# Editing a minibinder against a TlpA family protein disulfide reductase

The target was a TlpA family protein disulfide reductase from Hyphomicrobiales.

Target sequence: MSRSPLPTRRSVVAAGAAALAATSLPAAAFSASRPAPMWEITDWLNGDGGNVDTLKGKVVIIDFFQLWCPGCNRFSGPLMQHWQEKFANEIEGGRLQMVKIHTVFEGHNYQNATKLRSYVAEKKITMPVGIDRHEPGQRVPITMRRYRTSGTPEMVVIGPDGMIVFQKFGGFDPAPVEAMFVNLVEKVAT

Starting binder: MIVRMTKEEVIKFAEELDLPSVDNIEEFFSEEVTVEAFDDDDNLIIFKFKKDENGEEYAEVEIIK

This is the structural model for those sequences.
Amino acid sequence: MSRSPLPTRRSVVAAGAAALAATSLPAAAFSASRPAPMWEITDWLNGDGGNVDTLKGKVVIIDFFQLWCPGCNRFSGPLMQHWQEKFANEIEGGRLQMVKIHTVFEGHNYQNATKLRSYVAEKKITMPVGIDRHEPGQRVPITMRRYRTSGTPEMVVIGPDGMIVFQKFGGFDPAPVEAMFVNLVEKVAT
Amino acid sequence: MIVRMTKEEVIKFAEELDLPSVDNIEEFFSEEVTVEAFDDDDNLIIFKFKKDENGEEYAEVEIIK
């Protein structure tokens, strides 16, 4: 059974179904509207993913992940690739941006840039992938700390005004989240 | 305390704790890596993936509370 991530920093994979169907999205995940912090990225794979300031005017979906994370590999990664395919027109039209941020808080010597490049190629990931910046000796990287994520996977949706409109650690029912960001994307189109 | 685990035991241990993906464990043995992870209570877990003199894969696992 998935628990609240406090005080933990790792998603429970117990919801082995891709959708983690046992979880309802809590009202707090949708009501947490605050300015999205700027990202601190060491390097980008698959091109520059931008940042909160340069992406104003677009809906932004962030997948905070680790390459060795079971929930990332079974749930959030496939979901992001599904949405990238489903909403290709909205991405090409500049109304939606999707990025993955590799936010390494464990297994630091293994989850390095070389391993990440191999992972991105193996998973056929084509959206931008940013490497979250560590200060020297720091276990938890800067972007993870700013967003106060609980671990991986964690998904964030940012509205066109730069406000976080959804943030959820672990699995969730994709349908209400999809409906929400589609509504936001349609507003940008007008 | 360090616990010596067979390959099958460390895979089961990792799965029960929702730790690194099973797919990575084959590479861990191939490269004989040492990695750190944290359980749900923020206890540090150190995995040392090794091969013995006959090439048999095993792990040394230490939980530091």

Every structure here was computed, and every verdict on binding is a prediction from a modelled interface rather than a measurement.

## P20Y

With P20Y, predicted affinity for the target was far lower than that of the starting design. Pro20, in a binder loop, had rested against target Trp68. The tyrosine variant could not be placed reliably on the target, so there were no new contacts to inspect. A large aromatic side chain may simply not have fitted where the compact proline ring had sat.

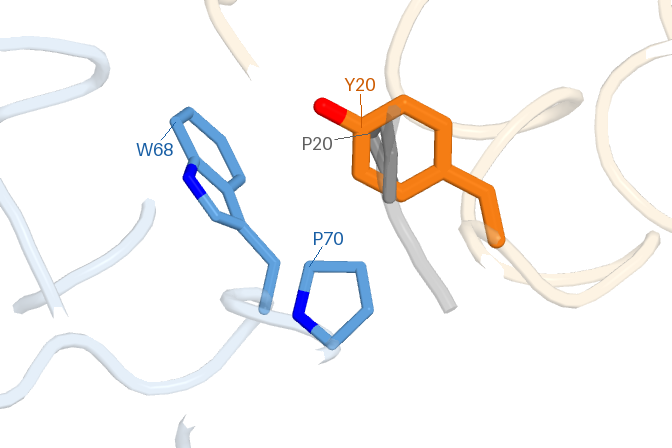
P20Y beside target Trp68 and Pro70, with the old side chain in gray, the new one in orange and target residues in blue. Only one of the repeated predictions is pictured each time, with dashes for its possible hydrogen bonds; the text goes by what most predictions agree on, which may be fewer bonds.

## V35A

Given V35A, modelled binding dropped sharply. Val35, on the binder's second strand, had packed against target Trp68 and Tyr110, and with alanine no convincing complex formed. Trimming valine to a methyl group probably removed nonpolar surface that those rings needed. Alanine is also a poorer strand former, which may have added to the cost.

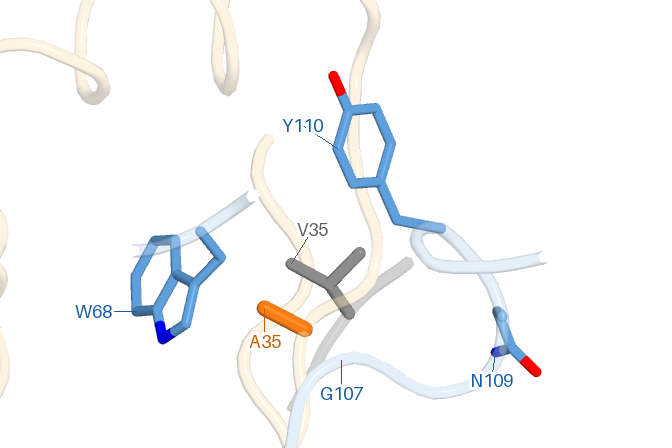
V35A with target Trp68, Gly107, Asn109 and Tyr110.

## F28Y

What F28Y did to predicted binding was weaken it severely. Phe28, on the binder's second helix, had also lain against target Trp68 and Tyr110, and the variant found no dependable binding position. The only addition was a hydroxyl, which suggested that the ring's tip had no spare room, or no hydrogen-bond partner for a polar group.

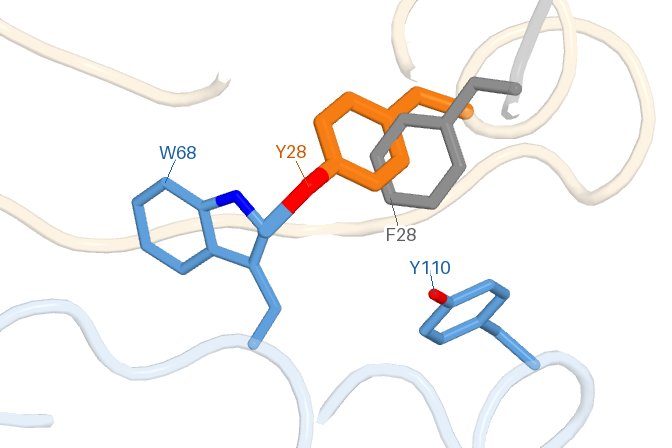
F28Y next to target Trp68 and Tyr110.

## A37E

Per the model, A37E probably impaired recognition of the target, and by a wide margin. Ala37, on the binder's second strand, had touched target Trp68, while the variant's placement was too uncertain to read. Glutamate plausibly put a long, charged side chain against the indole, near the target's equally negative Glu106. The starting sequence remained the working design.

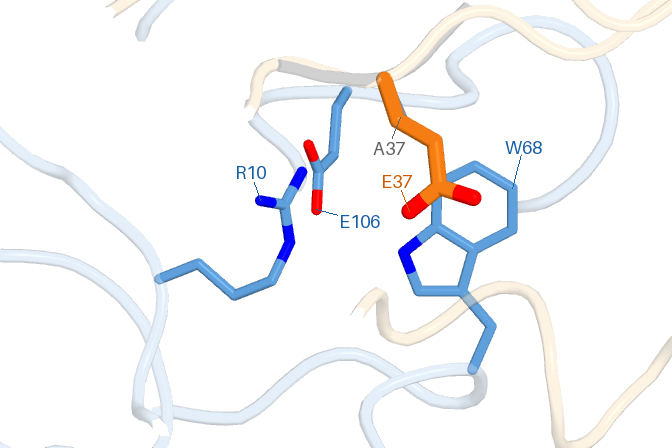
A37E laid onto the earlier design's pose, with target Arg10, Trp68 and Glu106.

## F38Y

The F38Y variant's computed affinity was higher than the working design's. Phe38, on the binder's second strand, had packed against target Glu106 and Arg139 and hydrogen-bonded to Glu106 through its backbone. Tyrosine did the same, so the contacts did not explain the gain, though a ring with a polar tip may have better suited these charged neighbours. F38Y was carried forward.

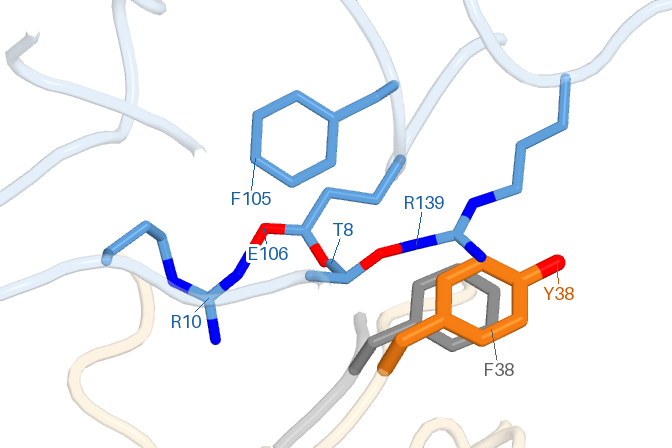
F38Y among target Arg10, Phe105, Glu106 and Arg139.

## P20D

Predicted binding, given P20D, stayed roughly level. The binder shifted, and its loop traded proline's contact with target Trp68 for an aspartate that formed a salt bridge with target Arg10 and lay against Cys69 and Pro70. Binder Asp23 also gained a salt bridge to target Arg74.

Against that, the new aspartate sat near the negative charge of target Glu106, and binder Val35 came off Trp68. Gains and losses apparently cancelled, and the working design was unchanged.

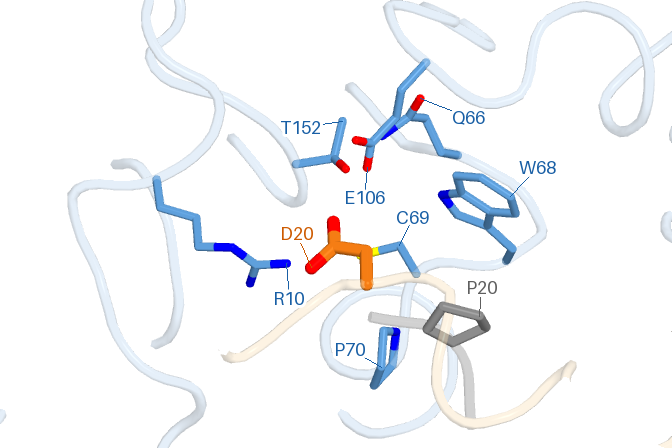
P20D with the old binder laid onto the new pose, near target Arg10, Trp68, Cys69, Pro70 and Glu106.

## L19V+A37Y+Y38D

The effect of L19V+A37Y+Y38D was to weaken modelled binding greatly. In the binder, loop residue Leu19 had contacted target Arg10 and Trp68, Ala37 had met Trp68, and Tyr38 had lain along Glu106 and Arg139. No trustworthy arrangement emerged for the variant. Shorter reach at 19, crowding at 37 and an acid facing Glu106 at 38 were all possible causes, but they could not be separated.

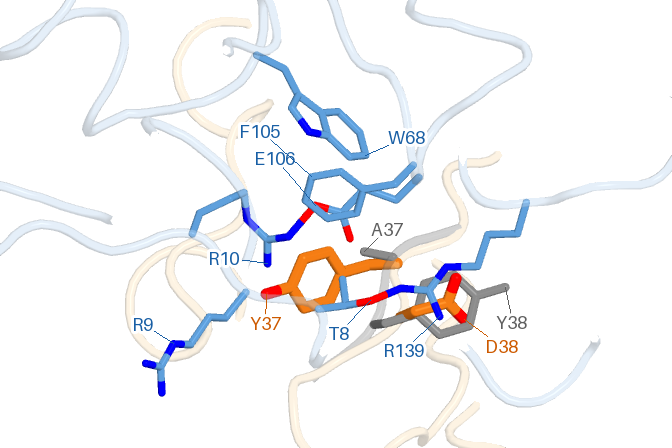
Y38D and A37Y laid onto the earlier design's pose, with target Arg10, Trp68, Glu106 and Arg139.

## Y38A

According to the model, Y38A probably did serious harm to recognition. Where tyrosine had packed against target Glu106 and Arg139, alanine only grazed them, and the backbone hydrogen bond to Glu106 was gone. The binder also moved, taking its Asn24 off target Trp68. The ring therefore seemed to help seat the binder, since even a backbone bond disappeared without it.

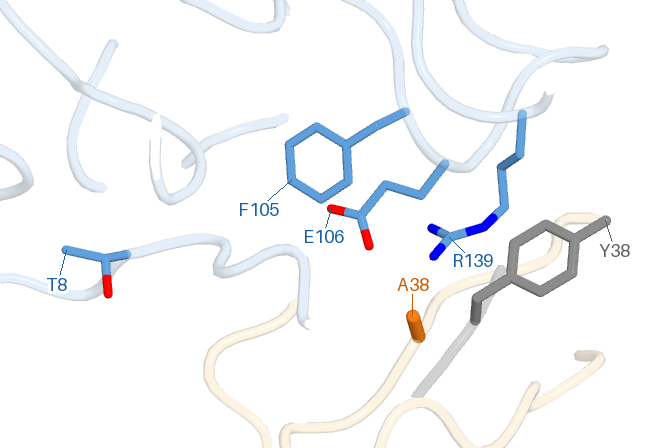
Y38A with target Thr8, Phe105, Glu106 and Arg139.

## P20D+N24Y+A37S

Expected affinity for P20D+N24Y+A37S was higher than for the working design. On the binder's second helix, Asn24 had touched target Trp68 and hydrogen-bonded to Tyr110. Tyr24 packed against both, as well as Leu67, and hydrogen-bonded to the Leu67 backbone. Binder Asp20 left Trp68 for target Pro70, again close to Glu106, while binder Ser37 only brushed Trp68 and Glu106.

As the binder resettled, its Asp40 gained a salt bridge to target Arg10 and its Val35 lost contact with Trp68. Tyr24 was a tempting explanation, since tyrosine offers both a broad ring and a hydrogen bond, but no variant isolated it. All three edits joined F38Y in the working design.

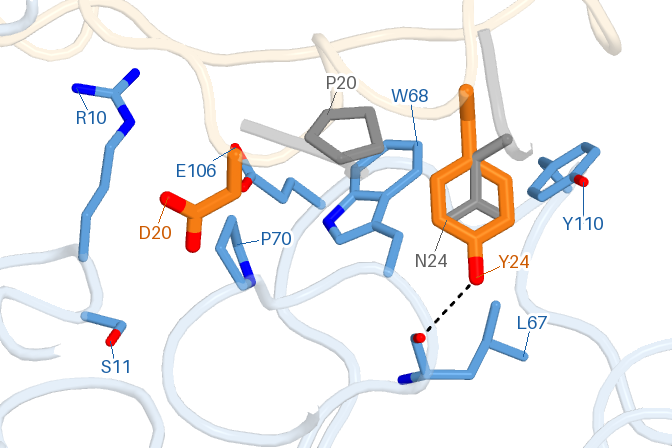
N24Y and P20D with target Leu67, Trp68, Pro70, Glu106 and Tyr110.

## L17E

With L17E, computed binding held about steady. Leu17, on the binder's first helix, had made only glancing contact with target Arg10, and glutamate found no lasting partner. Binder Asp18 lost its backbone hydrogen bond to Arg10 at no evident cost. Putting an acid in the general vicinity of an arginine was not enough to make a salt bridge, and the edit was dropped.

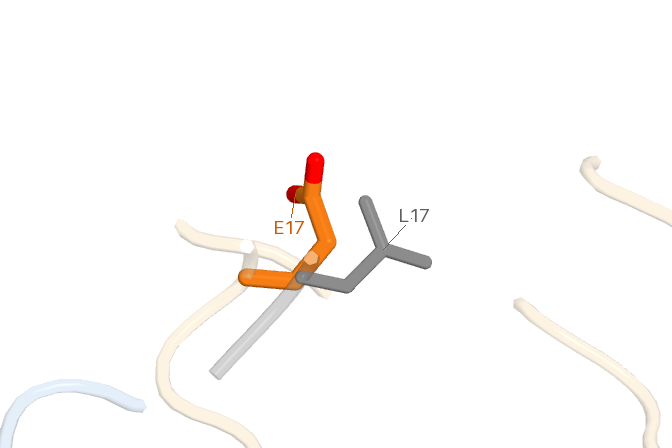
L17E, with no target residue close enough to be drawn.

## L19R

What L19R did was weaken predicted binding drastically. By now Leu19, in the binder loop, only skimmed target Arg10, but arginine there brought a positive charge close to target Arg9. Binder Asp18 lost its backbone bond to Arg10, while Ser37 gained a hydrogen bond to target Glu106. Because L17E had lost the same Asp18 bond harmlessly, charge repulsion or loss of the leucine's own packing seemed likelier causes.

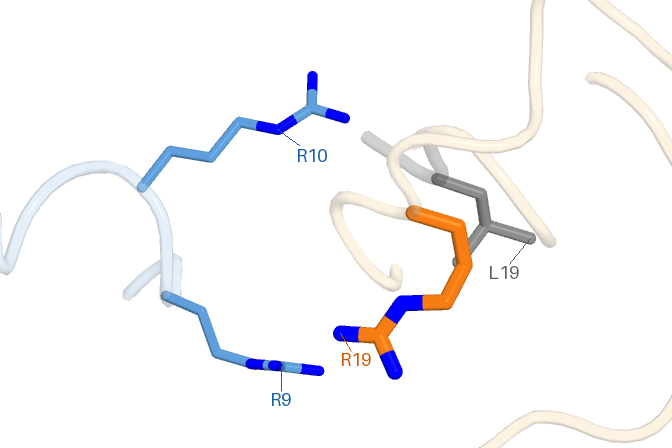
L19R near target Arg9 and Arg10.

## D39E

In the model, D39E probably impaired recognition of the target. Asp39, on the binder's second strand, had been in marginal contact with target Arg10, and glutamate made no consistent contact. The binder shifted, breaking the salt bridges from its Asp40 to target Arg10 and from its Asp42 to target Arg139. The charge was unchanged, so the extra methylene apparently acted by disturbing those neighbours.

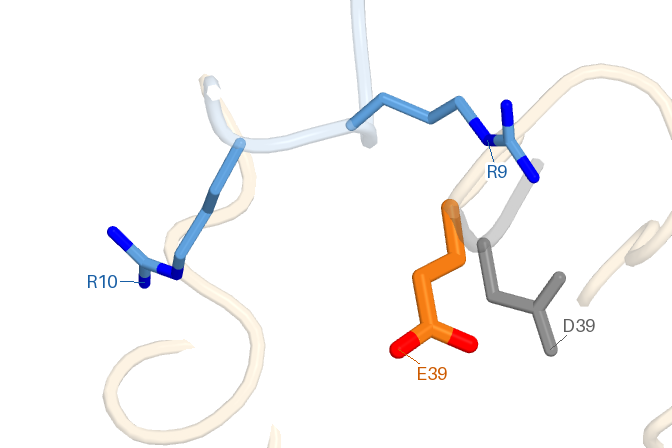
D39E alongside target Arg9 and Arg10.

## D20H+S21Y+V22E

The modelled affinity of D20H+S21Y+V22E was far below the working design's. In the binder loop, His20 kept aspartate's contact with target Pro70, and Tyr21 kept serine's with Trp68. On the second helix, Val22 had had no regular partner, and Glu22 just reached target Arg74.

The larger changes lay elsewhere. The binder moved, bringing its Val33 onto target Tyr110 and its Val35 onto Trp68, but its Tyr38 came off Glu106, and its Asp18 and Asp40 lost their bonds to Arg10. Those losses may have outweighed the new packing, though no single edit could be blamed.

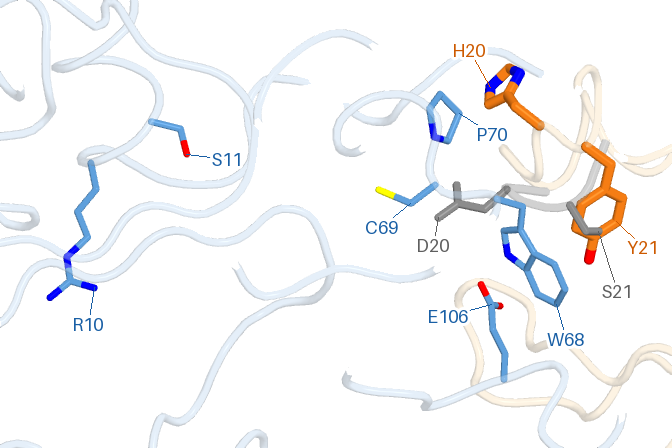
D20H and S21Y with target Arg10, Trp68, Pro70 and Glu106.

## E16H

Given E16H, predicted binding stayed about level. Neither glutamate nor histidine at this position on the binder's first helix kept any contact with the target, which probably explained why removing the charge mattered so little. The working design retained Glu16.

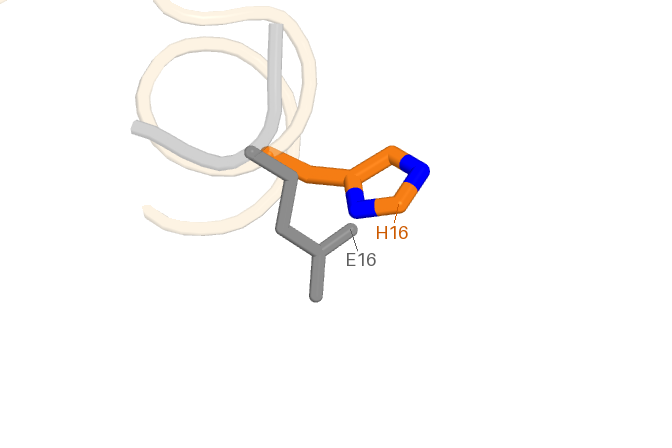
E16H, with no target residue near enough to appear.

## S21F

What S21F did to computed binding was strengthen it. Ser21, in the binder loop, had already touched target Trp68, and phenylalanine kept that contact, presumably offering the indole a broader nonpolar face. Binder Val35 also returned to Trp68, and Ser37 gained a hydrogen bond to target Glu106.

The earlier variant containing S21Y had thus been a poor guide to aromatics here. Its companion edits, or tyrosine's hydroxyl, could have made the difference. S21F was kept.

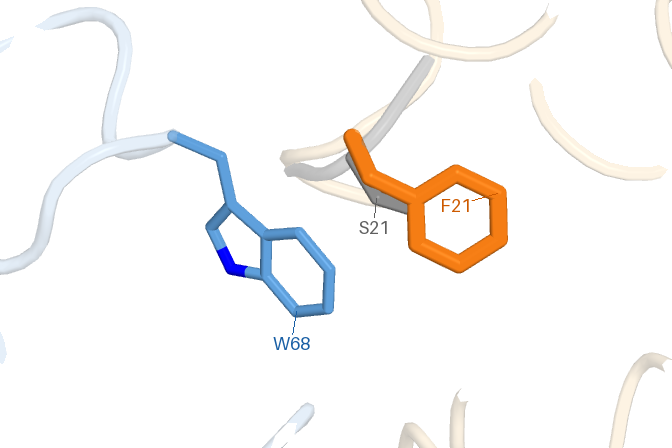
S21F beside target Trp68.

## The final design: P20D+S21F+N24Y+A37S+F38Y

The best design overall carried these five edits. It was predicted to bind far better than the starting binder, and its interface was modelled with confidence.

Final sequence: MIVRMTKEEVIKFAEELDLDFVDYIEEFFSEEVTVESYDDDDNLIIFKFKKDENGEEYAEVEIIK

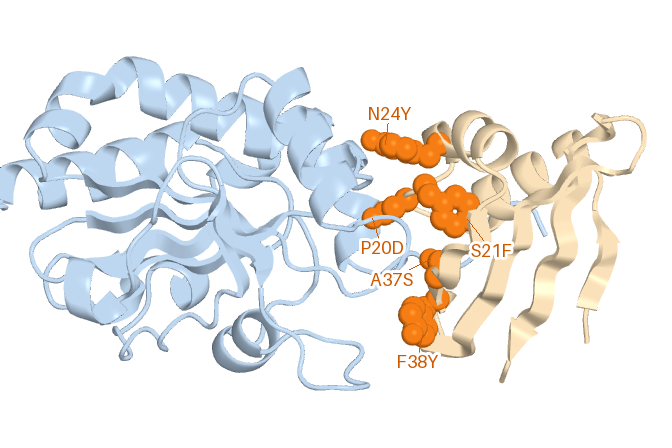
The final complex, with the target in pale blue, the binder in pale orange and side chains that differ from the start as orange spheres.

## What this target wants from a binder

The predictions favored close nonpolar packing around target Trp68 and Tyr110. Binder Tyr24, Phe28 and Val35 met both rings, Phe21 added to the cover on Trp68, and Tyr24 also hydrogen-bonded to the Leu67 backbone. Against target Glu106 and Arg139, they favored an aromatic at binder position 38, tyrosine over phenylalanine. Position 37 seemed best kept small, as alanine or serine.

Polar contacts completed the modelled interface. Binder Asp20 paired with target Arg10, Asp23 with Arg74, and Glu27 and Glu31 with Lys115, while binder Glu36 hydrogen-bonded to target Gly107 and His108. Of these positions only 20 was edited, and aspartate alone did about as well as proline.

The predictions argued against a hydroxyl on Phe28, alanine at 35 or 38, tyrosine at 20, glutamate at 37 or 39, and arginine at 19, where it faced the target's own arginines.